Changing a minibinder against a bacterial tRNA methyltransferase

The target is a putative tRNA (cytidine(34)-2'-O)-methyltransferase from Bacillota.

Target sequence: MFNVVLIAPEYPGNVGNIGRTCVLTESHLHLVRPFKFDFSNKALKKSGIDYWDKVNLTIHDSMDEFVEFLDDKNFYLVETGAATKYSDVDFKDGDFLIFGREKEGIDQAILEKYKEKIITIPMTKKIDRSLNLANSVNIVLYEALRQNDFKF

Starting binder sequence: SREKEDRFIILAFKLLYGAGDEENARSLAYQLLEIAKNDPELREQLRKIAEMIKENGEEIFEDADLRIEIADKVLEALDQ

The two are predicted to dock like this:
Amino acid sequence: MFNVVLIAPEYPGNVGNIGRTCVLTESHLHLVRPFKFDFSNKALKKSGIDYWDKVNLTIHDSMDEFVEFLDDKNFYLVETGAATKYSDVDFKDGDFLIFGREKEGIDQAILEKYKEKIITIPMTKKIDRSLNLANSVNIVLYEALRQNDFKF
Amino acid sequence: SREKEDRFIILAFKLLYGAGDEENARSLAYQLLEIAKNDPELREQLRKIAEMIKENGEEIFEDADLRIEIADKVLEALDQ
């Protein structure tokens, strides 16, 4: 139904949690290299449910290859500070929801190339922190699902 | 190779976030050992996974005794 894309994810706990969400929503998970996972970070609590065996997962070899892959796709870049709120777009079946690294976000060159595709989760400006990656995915994905009547 | 690294990553996520039955967990650990066998970087990553499971398994897994036992066997194999 929807495609969740993580560009160069840094923390396996976020990927694990997002994978669970993707299984439960019949969403396709995409990871774009490079990765440097530090598996020595404490893993987040798990449920004991065998959901990761069911993850529909694609790994893309590079950002350049992924950009070429996107050429015929509808997609949005989820990043802070854009004028367009995630709730203001019309999400359609098959859309790609693209998220950046936990700390650095999406590379500036990519944001500049696709500046009309950037959407934002509104947050208070009183705090100099942004949402966790897994929470950001859940917010945008479930709005897209809501607009499409939660068809699983 | 890239294929090898991709498969390692997928299996590592399955071990950490996937099925809890004994046979599957042991199979995943064996497959990770085979993939990492002659790759020093993947051996080090697998060691870190096993050490993390030993240290934190009771907080992470409902079947912690099994997972810690499997992690011990992985570390023993990596020390060979």

All structures and effects on binding described here come from computer predictions, not laboratory measurements.

The first mutant changes the binder by R2E and is predicted to diminish binding. R2, in the first helix, forms a salt bridge and a hydrogen bond with target D61 while resting against target R33. Glutamate might suit R33 but would repel D61, which may be why no reliable complex emerges.

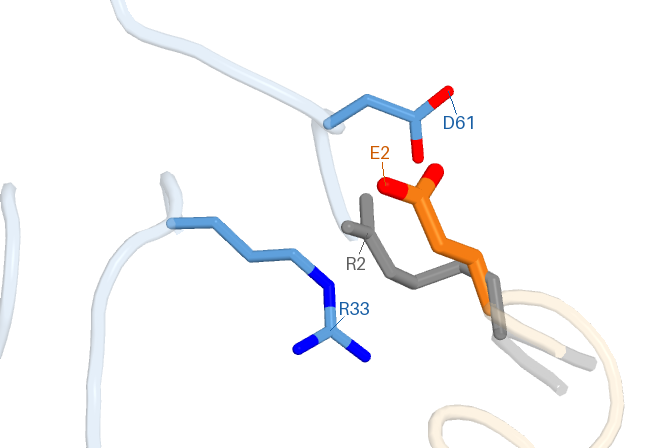
R2E beside target R33 and D61, with the old side chain in gray, the new one in orange and target residues in blue. The close-ups each come from a single predicted structure, whose polar contacts are dashed; the text goes by what most predictions agree on, which may be fewer bonds.

K48Y, in the third helix, also comes out behind the starting design in the prediction. The lysine only grazes target F39 and S40, yet with tyrosine the binder cannot be placed with confidence. Such slight contacts don't explain the loss.

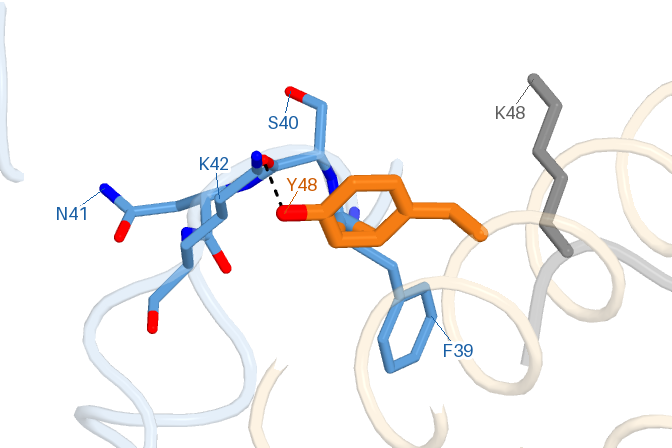
K48Y near target F39, S40, N41 and K42.

G20S and R67Y together are predicted to boost binding, and this mutant becomes the incumbent, the design that further changes build on. G20, in the loop after the first helix, has no lasting contact. Serine adds a hydroxyl, hydrogen bonds to target D53 through both side chain and backbone, and leans on target Y51. Y67 makes no stable contact, but it removes a positive charge near target K46. Either change could be responsible.

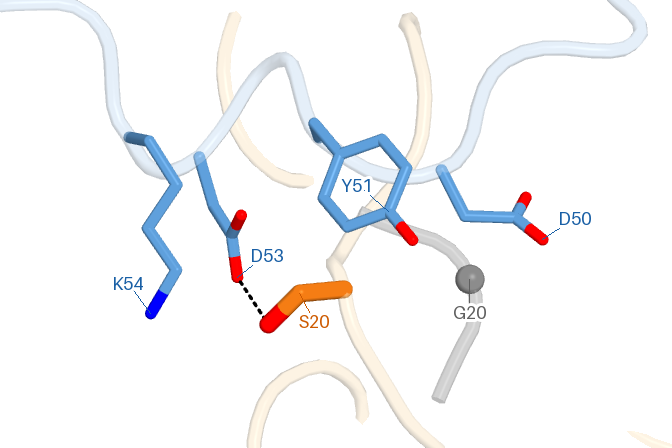
G20S near target D50, Y51, D53 and K54, with the old binder laid onto the new pose.

N56E leaves predicted binding about the same, so the incumbent stays. N56, in the third helix, lies against target K42. Glutamate offers a complementary charge, but it hardly reaches the lysine and forms no salt bridge.

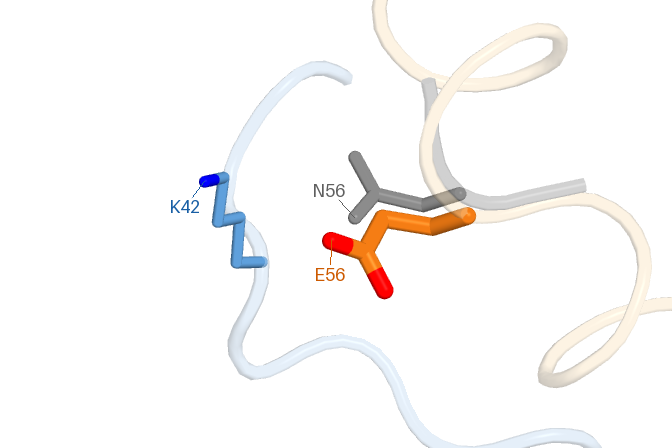
N56E beside target K42.

With N24T, the design is expected to be a much stronger binder, and it takes over as incumbent. This second-helix position trades a hydrogen bond to target D53 for packing against the same residue. The compact, branched threonine may fit better beside an aspartate already bonded by binder S20, though that small swap hardly accounts for the size of the gain.

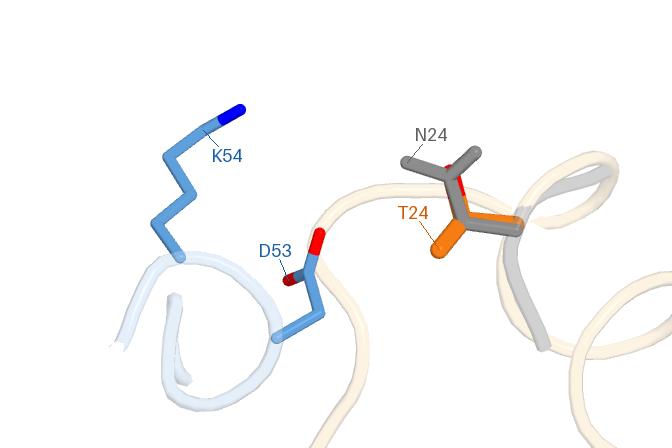
N24T beside target D53 and K54.

The mutant combining Y17L and M52Y comes out far behind in the prediction. Binder Y17 hydrogen bonds to the backbone of target P12 and sits against G16, A43 and W52, while binder M52 touches target S40 and K42. Leucine lacks the ring and hydroxyl, and tyrosine is bulkier and stiffer than methionine. No dependable pose results, and the blame cannot be divided.

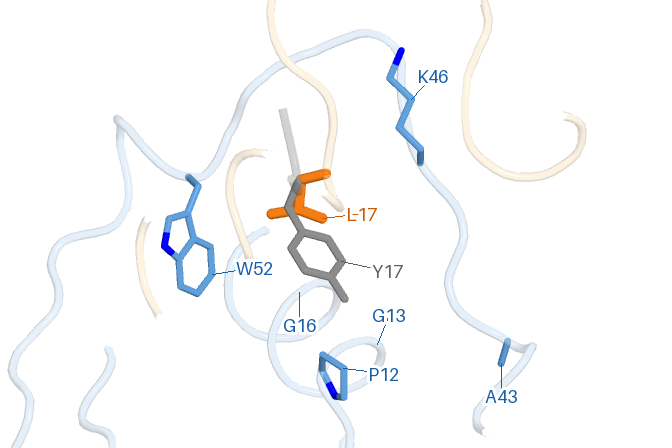
Y17L among target P12, G13, G16, A43, K46 and W52.

D6E with I60W is predicted to diminish binding sharply. Binder D6 forms a salt bridge with target R33 and touches I59, close to the like-charged D61. Binder I60 rests on target K42 and A43. Glutamate keeps the charge on a longer arm, and tryptophan adds considerable bulk. Crowding is plausible, but the mutant's placement is too uncertain to show it.

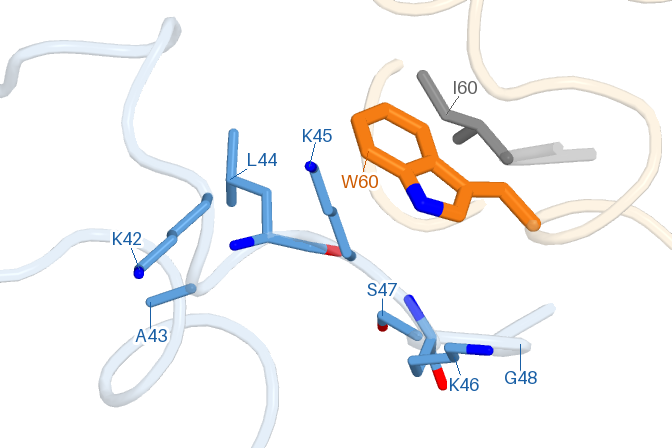
I60W alongside the target loop from K42 to G48.

F13L is expected to make a weaker binder. F13 reaches from the first helix into a hydrophobic pocket formed by target P12, V15, F37, F39 and W52. Leucine keeps the aromatic neighbours but loses P12 and V15. It probably underfills the pocket, and new hydrogen bonds from binder Y17 and G18 do not appear to compensate.

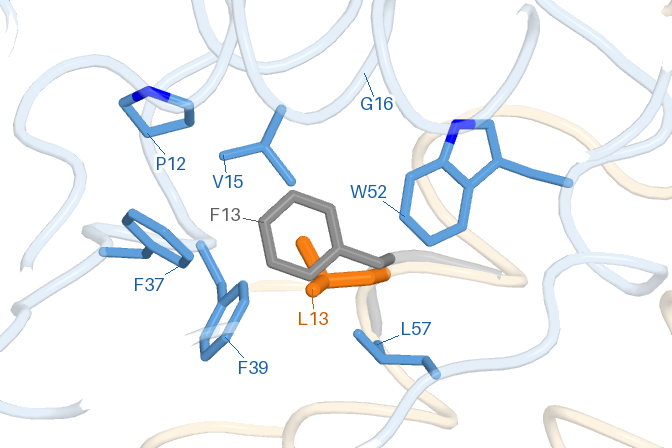
F13L among target P12, V15, F37, F39 and W52.

Pairing Y17L with G18T puts the design far behind the incumbent in the prediction, with no convincing bound arrangement. Leucine again cannot make the tyrosine's hydrogen bond to target P12. Binder G18 bonds backbone to backbone with target W52, and threonine may resist a loop shape that glycine adopts easily. Both Y17L mutants fare badly, which casts suspicion on that change, although neither tests it alone.

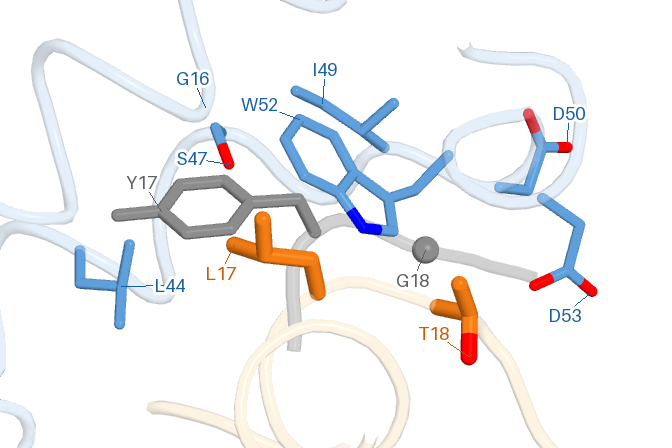
Y17L and G18T near target G16, L44, S47, I49, D50, W52 and D53.

D6N plus I60V comes out ahead in the prediction, and both changes join the incumbent. N6 gives up the salt bridge but hydrogen bonds to target R33 and D61 and still touches I59, so a neutral amide seems to suit a spot between opposite charges. The smaller V60 stays against target K42 and gains a backbone hydrogen bond with S47. Elsewhere, binder E5 gains a salt bridge to target R33, and the backbone of binder L16 bonds to target S47. The credit belongs to the pair of changes.

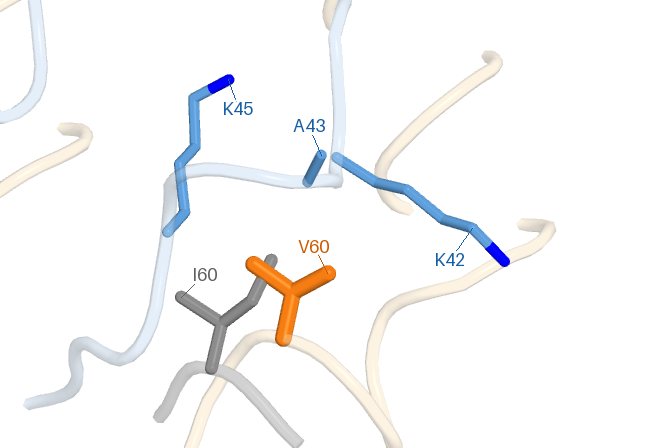
I60V beside target K42, A43 and K45.

The prediction for F61Y is roughly level with the incumbent, which stays. This loop phenylalanine only brushes target S47, and tyrosine finds no steady partner, so the added hydroxyl seems to have little to do.

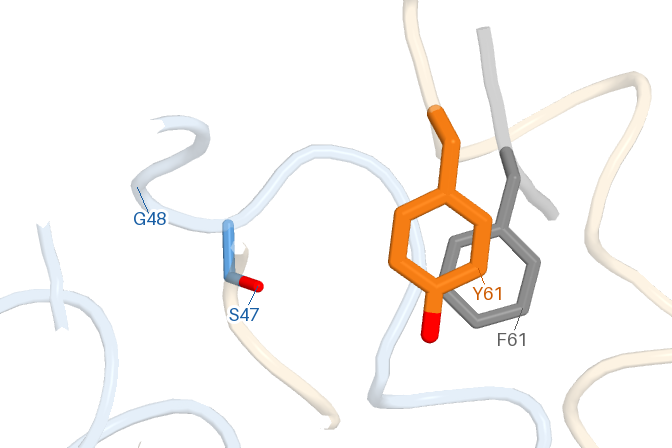
F61Y near target S47 and G48.

Together, F13Y and N56D are predicted to diminish binding. Y13 keeps most of the pocket contacts, but hydrogen bonds to the backbone of target P12 instead of packing against it. D56 gains a salt bridge with target K42. Meanwhile, binder Y17 loses target G13, and binder L16 loses its bond to target S47. The hydroxyl may unsettle a snug hydrophobic fit, though the aspartate could also contribute.

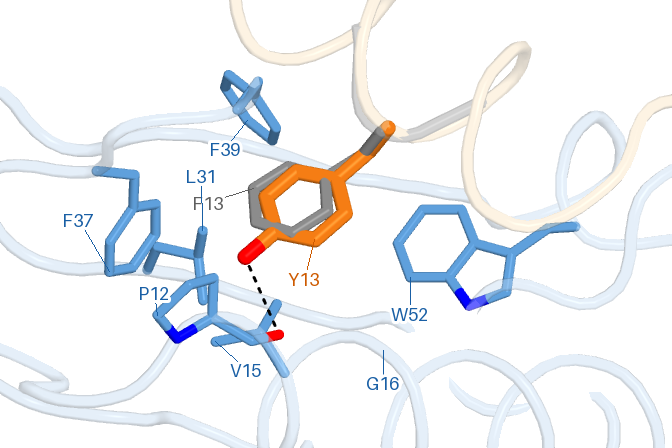
F13Y among target P12, V15, G16, L31, F37, F39 and W52.

S20G and T24N restore two starting residues, and the result is expected to be a much weaker binder. Neither position holds on to target D53 any longer, and binder K14 and Y17 lose hydrogen bonds to the backbones of target D53 and P12, respectively. This suggests that S20 and T24 together help seat the neighbouring helix.

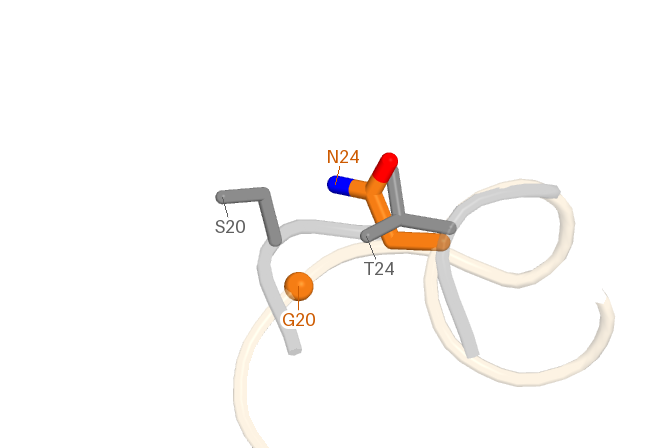
S20G and T24N, with the old binder laid onto the new pose and no target residue close enough to draw.

N56W comes out far behind in the prediction. Tryptophan leaves target K42 for L44 and K45. New packing appears elsewhere, but binder L16 and Y17 lose their hydrogen bonds to target S47 and G13. Since glutamate is tolerated here, the likely trouble is a large ring rearranging the fit against this target loop.

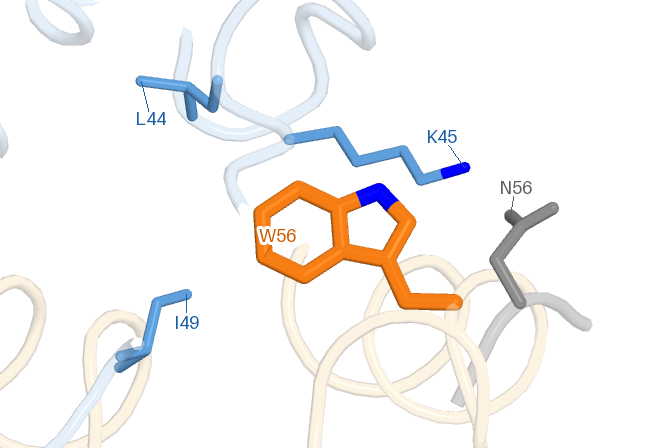
N56W near target L44, K45 and I49, with the old binder laid onto the new pose.

E62Y makes little difference to predicted binding and is not kept. Tyrosine preserves this loop position's backbone hydrogen bond with target S47 and adds packing along K46, S47 and G48. Binder K14 loses its bond to target D53, which may offset any benefit.

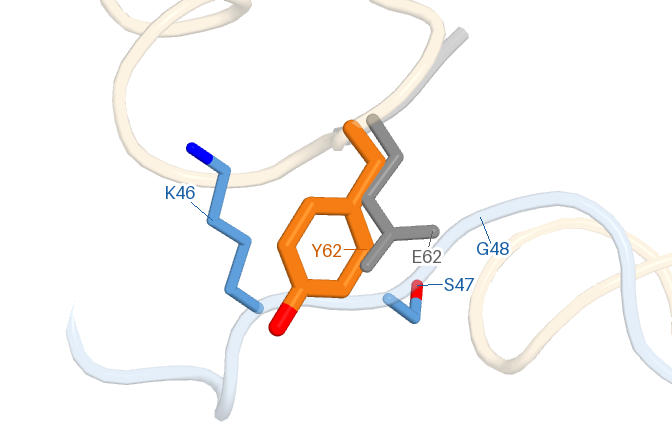
E62Y beside target K46, S47 and G48.

E5Y is predicted to diminish binding greatly. The salt bridge to target R33 gives way to ring packing on F35 and a hydrogen bond to the backbone of F37. Farther along the first helix, binder K14, L16 and Y17 all lose hydrogen bonds, as though accommodating the tyrosine shifts the whole helix.

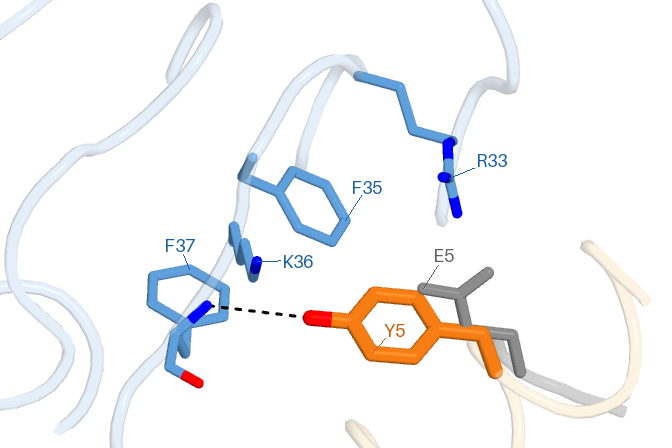
E5Y near target R33, F35, K36 and F37.

With L16Y, the design is expected to be a weaker binder. Tyrosine keeps the leucine's contact with target F39, reaches L44 and hydrogen bonds to the backbone of N41, but the bond to S47 disappears. Binder E5, F13 and Y17 also lose contacts with target R33, P12 and G13, respectively, so the extra reach seems to come at the expense of the existing fit.

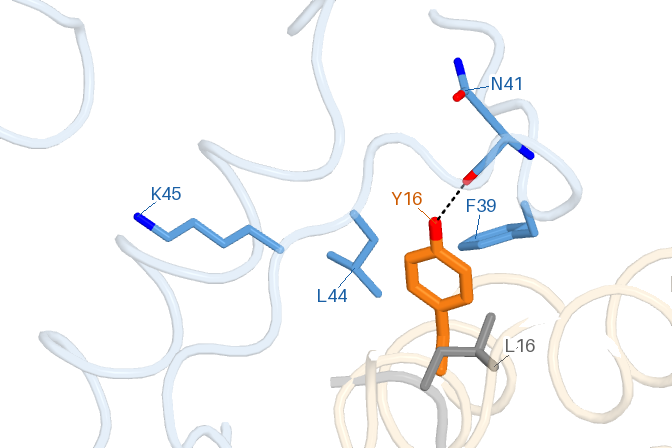
L16Y near target F39, N41, L44 and K45.

The best design overall carries D6N, G20S, N24T, I60V and R67Y. It comes out far ahead of the start in the prediction, and its interface is modelled with confidence.

Final binder sequence: SREKENRFIILAFKLLYGASDEETARSLAYQLLEIAKNDPELREQLRKIAEMIKENGEEVFEDADLYIEIADKVLEALDQ

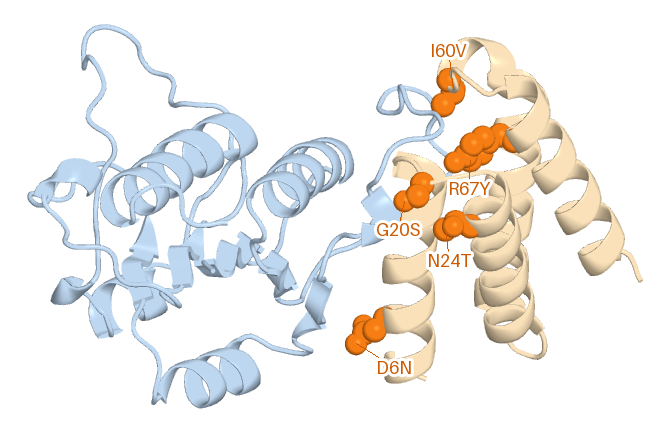
The whole final complex, with the target in pale blue, the binder in pale orange and side chains that differ from the start as orange spheres.

For this target, the predictions favor a binder whose first helix carries a hydrophobic face. Phenylalanine at 13 fills the pocket between target P12, V15, F37, F39 and W52, while binder I9, I10, A12 and L16 cover target F39, L57 and I59. Tyrosine at 17 supplies both ring packing and hydrogen bonds to the target backbone.

Around that core, they favor arginine at 2, glutamate at 5 and probably a neutral amide at 6, facing target R33 and D61. At the helix's other end, the favored design keeps glycine at 18 and sets small hydroxyl-bearing residues, S20 and T24, against target D53. Modest side chains at 56 and 60 appear to suit the target loop around K42 and S47, while the changes tried at 61 and 62 matter little.

The predictions argue against shrinking the central aromatics, reversing the charge at 2, or introducing large rings at 5, 16, 48 and 56. Where such a ring makes new contacts, it also costs established hydrogen bonds, and predicted binding falls.